# Edits to a minibinder against a peptidase M15A domain

The target is a bacterial peptidase M15A C-terminal domain-containing protein.

Target sequence: MPTLTYRHFRDVPESAWRWPSFSPAEIACRGTGAIKINTEAMDKLQSLRNRLGKPLIVRSAYRSPEHNRAVGGAPASMHMQGTAFDIAMSNHDPVAFEAAARAVGFLGFGFYPRSGFMHIDLGPARQ

Starting binder sequence: MELLSFSEFVRFFRENFGKYSGFIFSPEEERRFLLRLYSVYRALGYSIEQLESFMMDSVEEYEYRQNPDDYYYYNR

Structure prediction before any mutation:
């Protein structure tokens, strides 16, 4: 599956963006504006949105290596691959959300009720 | 613009994340956390626009580290 990289989310051409429920800005690294678009991950995120029928509030998605280091992120963070999303649970039941995310193909899960989000990811790349 | 002082940095954090911090941190944990973040903030020179995202992601990473068993990988 292609992965597209742009120095800034404003550089993403309309022709490259096929996910109507999301914008490049909300998927881009919040610290730098850089964006890595993993098309498989985005297709699954859009499918998840469609399945749940309610907006997904994206708190964090792509992180550049610099931003990941600054926030104390792990060196192998799935956020650096564009395959992880931290989604607010303010408008979702976590049990139903996790089940829907599994059904559309997300493999890694972390629920953090004190901060109010669920982390979902595609897991490590496999050859 | 000029970087925030530490007192301004703490105020900004509490204004934007105060609803989370009481559930995640003891007062001493919060102070240690904010001192570390401030040191990184000063070193990198983040703008105010970058600061909110830096703090949000840092709080999330802190919670990951405090609760490592809450993450799992579903192996089919």
């Amino acid at each position: 599956m292609p992965t597209l990289t742009y120095r800034h989310f404003r550089d993403v051409p309309e022709s490259a963006w096929r996910w109507p429920s999301f914008s490049p800005a909300e998927i881009a690294c919040r610290g730098t504006g850089a964006i890595k678009i993993n098309t498989e991950a985005m297709d699954k995120l859009q499918s998840l949105r469609n399945r749940l029928g309610k907006p997904l509030i994206v708190r964090s998605a792509y992180r550049s290596p610099e931003h990941n280091r600054a926030v104390g992120g792990a060196p192998a963070s799935m956020h650096m691959q564009g395959t992880a999303f931290d989604i607010a649970m303010s408008n979702h039941d976590p049990v139903a959300f996790e089940a829907a995310a599994r059904a559309v193909g997300f493999l890694g899960f972390g629920f953090y009720p004190r901060s109010g989000f669920m982390h979902i990811d595609l897991g490590p790349a496999r050859q | 613009m000029e970087l925030l002082s530490f007192s301004e940095f703490v105020r900004f954090f509490r204004e934007n994340f105060g609803k989370y911090s009481g559930f995640i941190f003891s007062p001493e944990e919060e102070r240690r956390f904010l001192l570390r973040l401030y040191s990184v903030y000063r070193a990198l020179g983040y703008s105010i626009e970058q600061l909110e995202s830096f703090m949000m992601d840092s709080v999330e990473e802190y919670e990951y580290r405090q609760n490592p068993d809450d993450y799992y990988y579903y192996n089919r």

All structures and binding outcomes here are computational predictions, untested by experiment.

## 1. Phe54Met

In the Phe54Met variant, the predicted interaction with the target is essentially preserved. In the binder's third helix, phenylalanine rests against target Ala70 and Val71, whereas methionine only grazes His67 and Val71. The ring appears dispensable, but the edit is not kept.

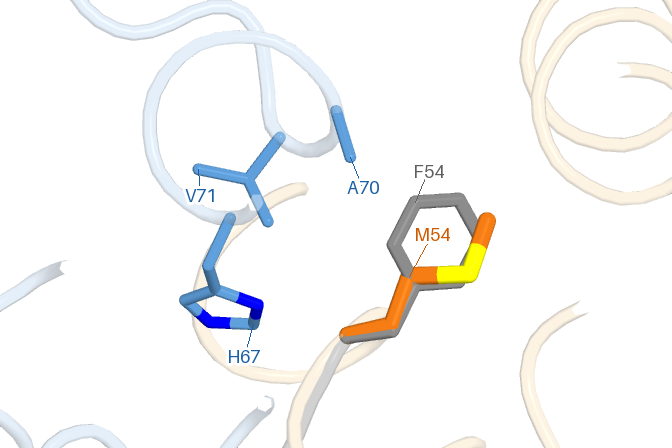
Phe54Met beside target His67, Ala70 and Val71, with the old side chain gray, the new one orange and target residues blue. Only one of the repeated predictions is pictured each time, with dashes for its possible hydrogen bonds; the text follows the consensus of the predictions, so the two can differ.

## 2. Glu61Asp

For Glu61Asp, predicted binding is weakened relative to the best design so far. Glutamate, in the third helix, forms a salt bridge with target Arg63 and lies along Val71, Gly72 and Gly73. The variant cannot be placed reliably, perhaps because aspartate is too short to reach, and Glu61 stays.

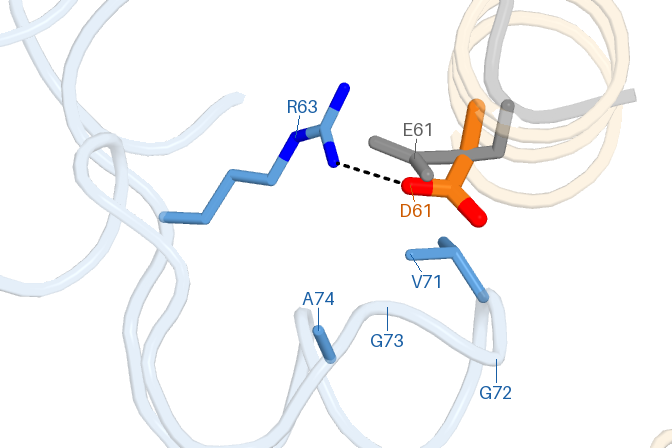
Glu61Asp near target Arg63, Val71, Gly72 and Gly73.

## 3. Phe23Asn

Versus the best design so far, the Phe23Asn variant is predicted to be the stronger binder. Both residues touch target Arg114 from the first helix. Elsewhere, binder Glu60 switches its salt bridge from target Arg59 to Arg63, and binder Asn67 meets target Tyr112. These shifts do not clearly explain the gain. Asn23 is carried forward.

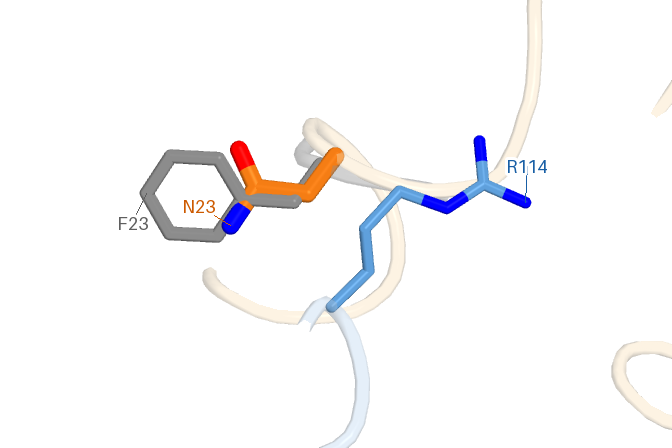
Phe23Asn beside target Arg114.

## 4. Ser58Lys + Glu63Asp + Tyr73Phe

With Ser58Lys + Glu63Asp + Tyr73Phe, the modelled interaction is strongly disfavoured. Beforehand, binder Ser58 skims target Val71, binder Glu63 bonds to target Arg114 and Ser115, and the binder's loop residue Tyr73 contacts target Leu107, Gly123 and Pro124. No dependable binding arrangement emerges, and no single edit can be blamed. All are dropped.

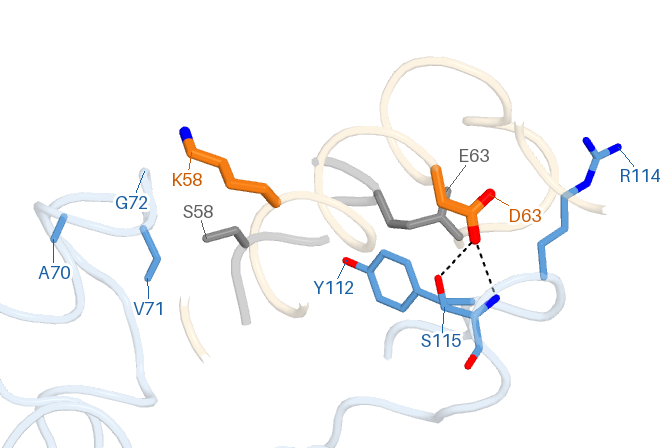
Glu63Asp and Ser58Lys with target Val71, Tyr112, Arg114 and Ser115.

## 5. Tyr64Lys

In the Tyr64Lys variant, the predicted interaction is greatly strengthened. From the third helix, tyrosine hydrogen-bonds to target His79, Asp86 and His119 and touches Tyr112 and Phe117. Lysine retains the histidine bonds and aromatic contacts while forming a salt bridge with Asp86. This charge pairing plausibly outweighs repulsion from nearby target Arg63. Binder Arg36 also gains backbone hydrogen bonds to target Arg69 and Ala70. Lys64 is adopted.

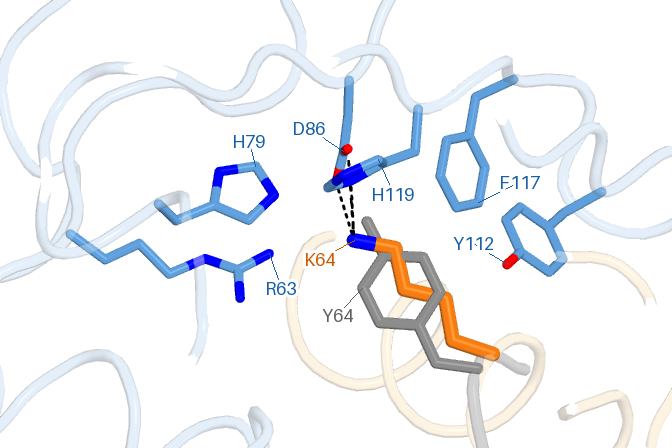
Tyr64Lys among target Arg63, His79, Asp86, Tyr112, Phe117 and His119.

## 6. Glu60Asn

For Glu60Asn, predicted binding is about level with the best design so far. Glutamate, in the third helix, pairs with target Arg59 but sits near the like-charged Asp86. Asparagine keeps only the contact with target Phe117, so the lost attraction and relieved repulsion may cancel. Glu60 remains.

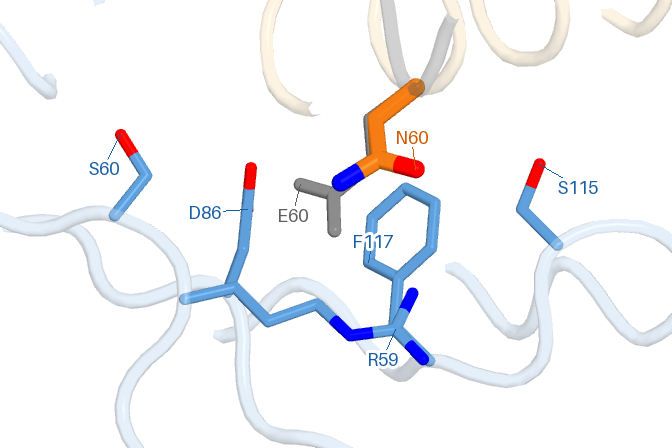
Glu60Asn near target Arg59, Asp86 and Phe117.

## 7. Glu60Asp

Versus the best design so far, Glu60Asp probably gives an equally good binder in the model. The shorter acid still reaches target Arg59 and Phe117 and avoids Asp86, although binder Asp57 loses its salt bridge to target Arg63. Length seems unimportant here, and the variant is set aside.

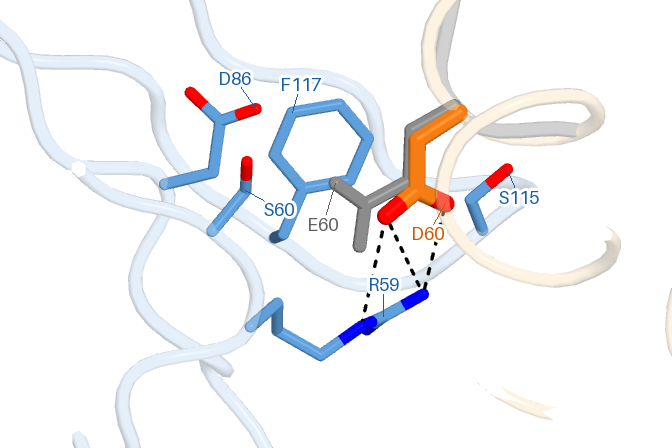
Glu60Asp near target Arg59, Asp86 and Phe117.

## 8. Glu63Met

Under Glu63Met, interaction with the target is expected to be heavily disfavoured. From the third helix, glutamate contacts target Tyr112, forms a salt bridge with Arg114, and hydrogen-bonds to the Arg114–Ser115 backbone and the Ser115 side chain. Methionine merely brushes these residues, presumably because its nonpolar chain cannot replace those bonds. Glu63 is retained.

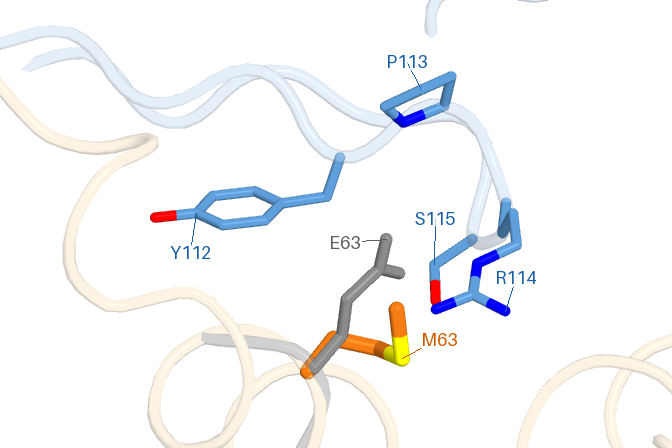
Glu63Met beside target Tyr112, Arg114 and Ser115.

## 9. Glu63Gln

In the Glu63Gln variant, the predicted interaction is weakened. Glutamine keeps the contact with target Tyr112 but makes none of glutamate's bonds to Arg114 and Ser115. Since the side chains are similar in size, this loop appears to prefer a carboxylate to a neutral amide. The edit is discarded.

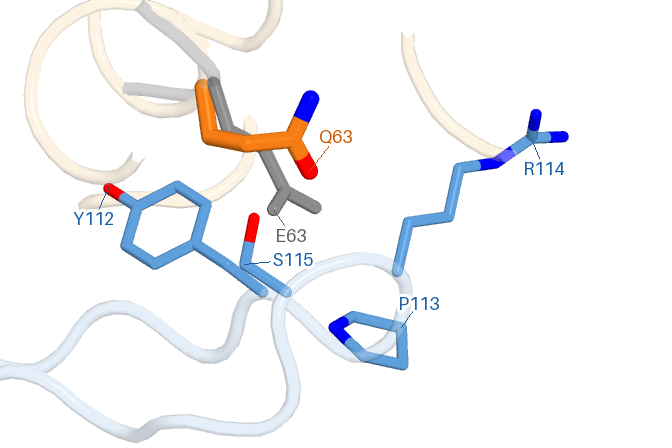
Glu63Gln beside target Tyr112, Arg114 and Ser115.

## 10. Val59Pro

For Val59Pro, predicted binding falls far below that of the best design so far. Valine makes only glancing contact with target Ser115, yet the variant has no reliable placement. Proline lacks a backbone amide hydrogen and probably distorts the third helix, which carries much of the interface. Val59 stays.

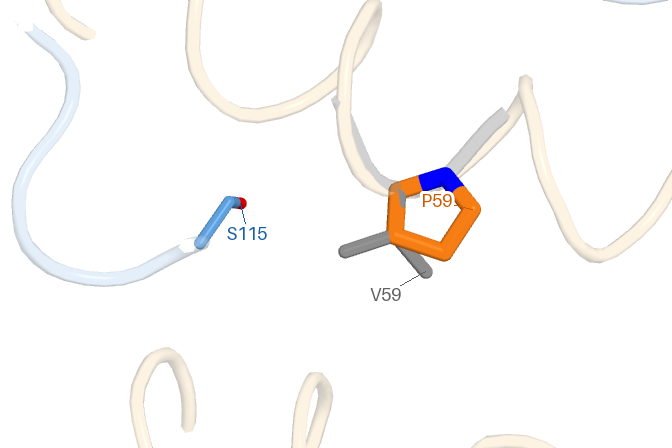
Val59Pro near target Ser115.

## 11. Glu60Ser

Versus the best design so far, the Glu60Ser variant is predicted to bind about equally well. Serine touches target Phe117 and gives up both the Arg59 attraction and the Asp86 repulsion, again suggesting a tolerant position. Binder Glu63 also loses its salt bridge to target Arg114, so that bridge alone may not be essential. The edit is not kept.

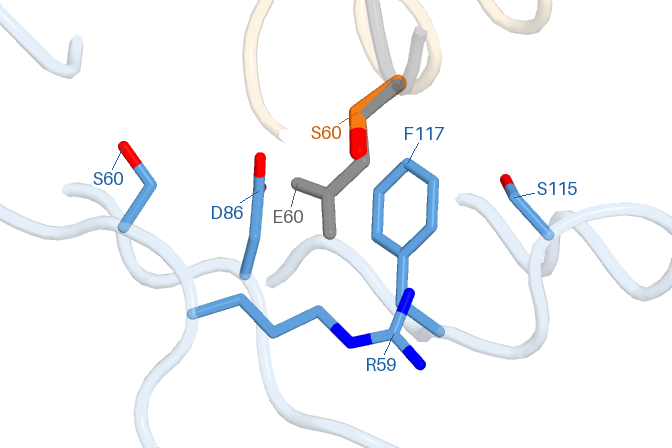
Glu60Ser near target Arg59, Asp86 and Phe117.

## 12. Tyr20Glu + Asp57His + Glu60Asp

With Tyr20Glu + Asp57His + Glu60Asp, the modelled interaction is favoured. In the first helix, Glu20 largely gives up tyrosine's contacts with target Arg114 and Ser115. In the third, His57 loses aspartate's salt bridge to target Arg63, keeps the His67 hydrogen bond and Val71 contact, and newly reaches Arg30, Ser60 and the Arg59 backbone. Binder Asp60 still pairs with target Arg59.

Glu60Asp alone made little difference, and histidine's wider reach may help, but its contribution is not isolated. All three edits are carried forward.

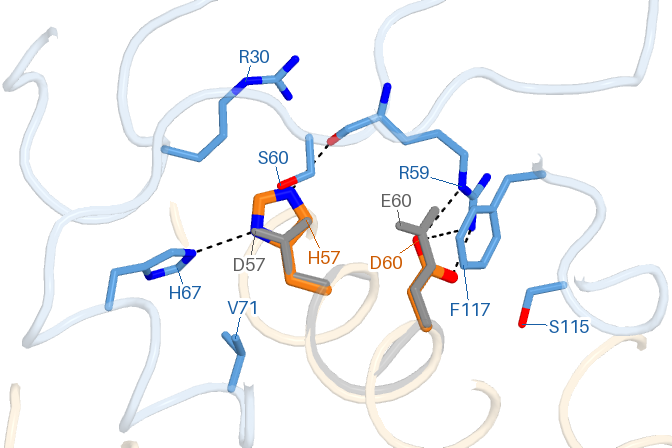
Asp57His and Glu60Asp with target Arg30, Arg59, Ser60, His67, Val71 and Phe117.

## 13. Gln50Asp + Tyr71Ile + Tyr73Gln

In the Gln50Asp + Tyr71Ile + Tyr73Gln variant, the predicted interaction is weakened. Binder Asp50, in the third helix, loses glutamine's hydrogen bond to the target Gly31 backbone. In the binder's terminal loop, Ile71 gives up tyrosine's contacts with target Gly108, Phe109, His119 and Asp121, and Gln73 finds no stable partner. Binder Tyr72 and Tyr74 also lose hydrogen bonds to target Glu98. The loop seems to loosen, though the edits' effects cannot be separated. None is kept.

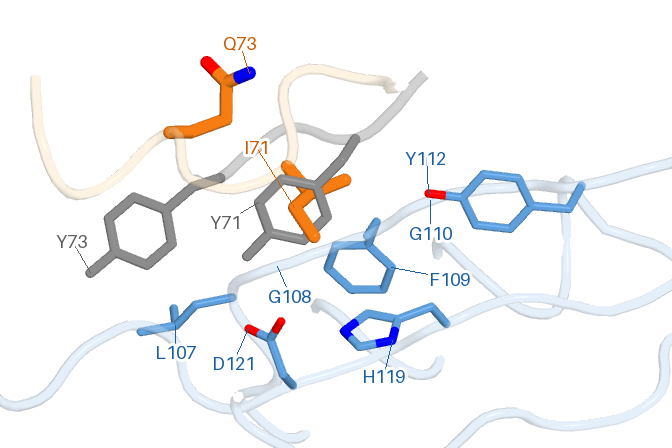
Tyr71Ile and Tyr73Gln near target Leu107, Gly108, Phe109, His119 and Asp121.

## 14. Lys64Pro

For Lys64Pro, predicted binding is much weaker than for the best design so far. Lysine's bonds to target His79, Asp86 and His119 vanish, proline holds no lasting contact, and the binder sits differently on the target. Both the lost charge and a disturbed helix could contribute. Lys64 is retained.

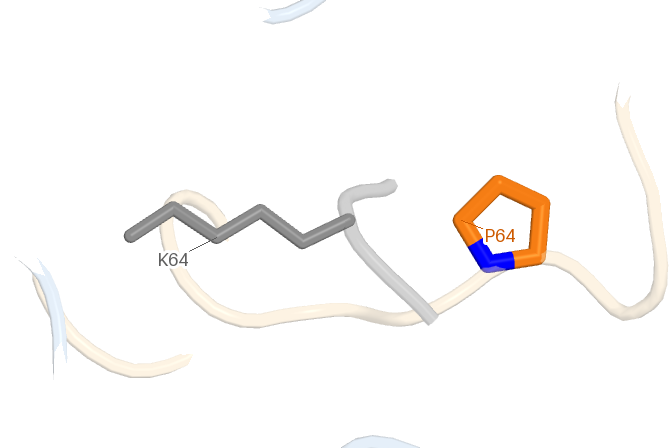
Lys64Pro, with the previous binder superimposed on the variant's pose.

## 15. Glu63Asp

Versus the best design so far, Glu63Asp is expected to give a comparable binder. Aspartate preserves the salt bridge with target Arg114 and the hydrogen bonds to Ser115, supporting a preference for an acid of either length. This also points to Ser58Lys or Tyr73Phe in variant 4, although the background differs. Glu63 remains.

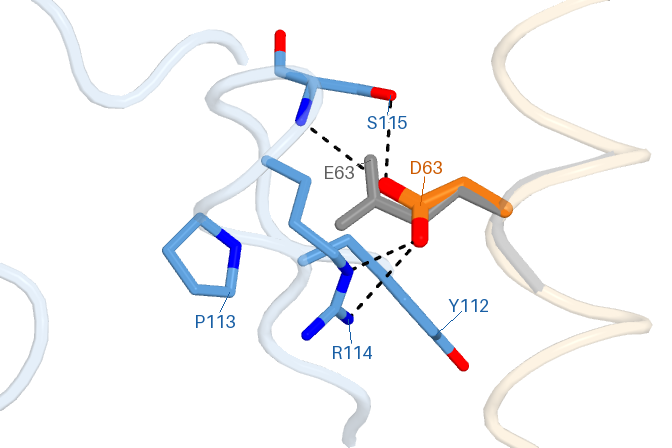
Glu63Asp beside target Tyr112, Arg114 and Ser115.

## 16. Glu20Val + Val40Thr + Ser58Asp

Under Glu20Val + Val40Thr + Ser58Asp, the modelled interaction is sharply disfavoured. The edited positions keep their target partners: 20 grazes Arg114, 40 in the second helix touches Ala70, and 58 touches Val71. Binder Tyr46 loses its hydrogen bond to target His67, but the contacts do not account for so large a drop. Added polarity against Ala70 and Val71 is one possible cause. The edits are dropped.

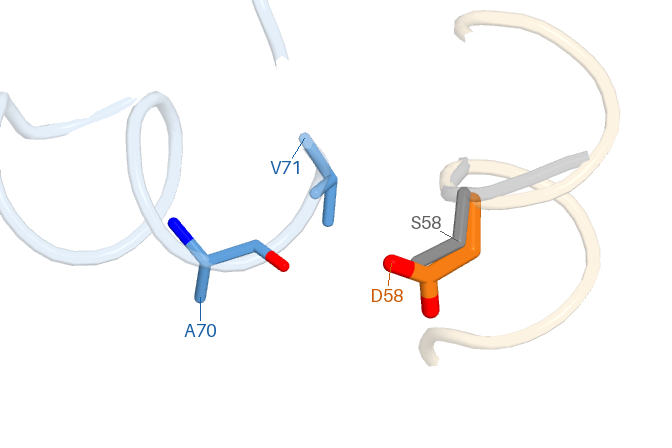
Ser58Asp beside target Ala70 and Val71.

## 17. Tyr71Met

In the Tyr71Met variant, the predicted interaction is broadly preserved. Methionine covers target Gly108, Phe109 and His119, as tyrosine does. The hydrogen bond to target Asp121 passes to binder Tyr73, which may compensate. Tyr71 is kept.

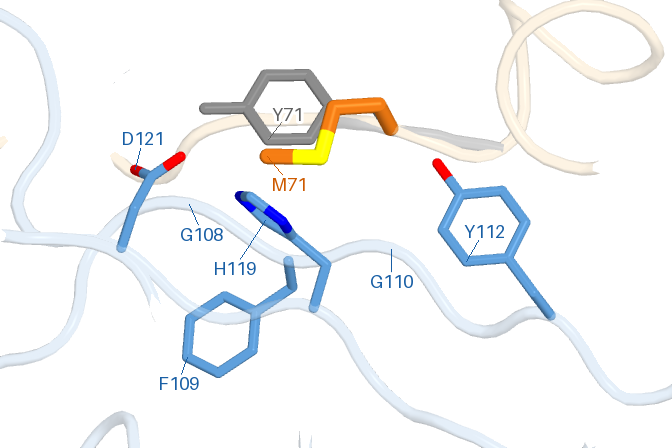
Tyr71Met near target Gly108, Phe109, His119 and Asp121.

## What the predictions favour

The best design overall is variant 12, which carries Tyr20Glu + Phe23Asn + Asp57His + Glu60Asp + Tyr64Lys and is predicted to bind far better than the starting design.

Final binder sequence: MELLSFSEFVRFFRENFGKESGNIFSPEEERRFLLRLYSVYRALGYSIEQLESFMMHSVDEYEKRQNPDDYYYYNR

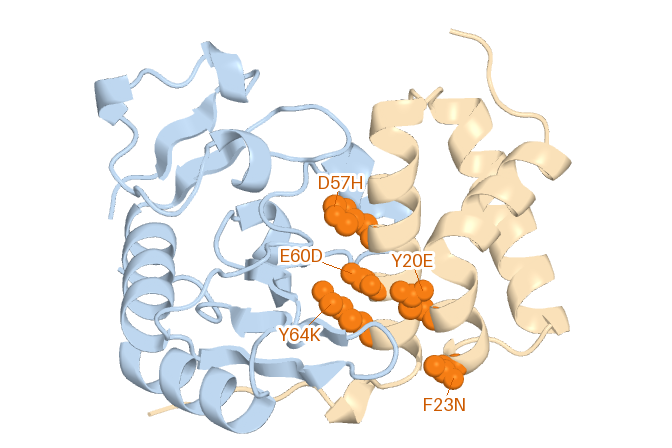
The final complex, with the target pale blue, the binder pale orange and side chains that differ from the start as orange spheres.

The predictions favour a third helix with well-placed charges: lysine at binder position 64 for target Asp86, His79 and His119, an acid at 63 for the target's Arg114–Ser115 loop, and glutamate at 61 for target Arg63. Asparagine is preferred to phenylalanine at 23, while histidine at 57 is supported only in combination. The binder's Tyr71–Tyr74 loop adds side-chain contacts and backbone hydrogen bonds along target Leu107–Phe109. Methionine is tolerated at 54 and 71, and position 60 accepts acidic or small polar residues.

The predictions disfavour proline in the third helix, a neutral residue at 63 and a shorter acid at 61. Combined edits also suggest caution about placing a charge at 58, beside target Val71, or replacing the tyrosines at 71 and 73 together.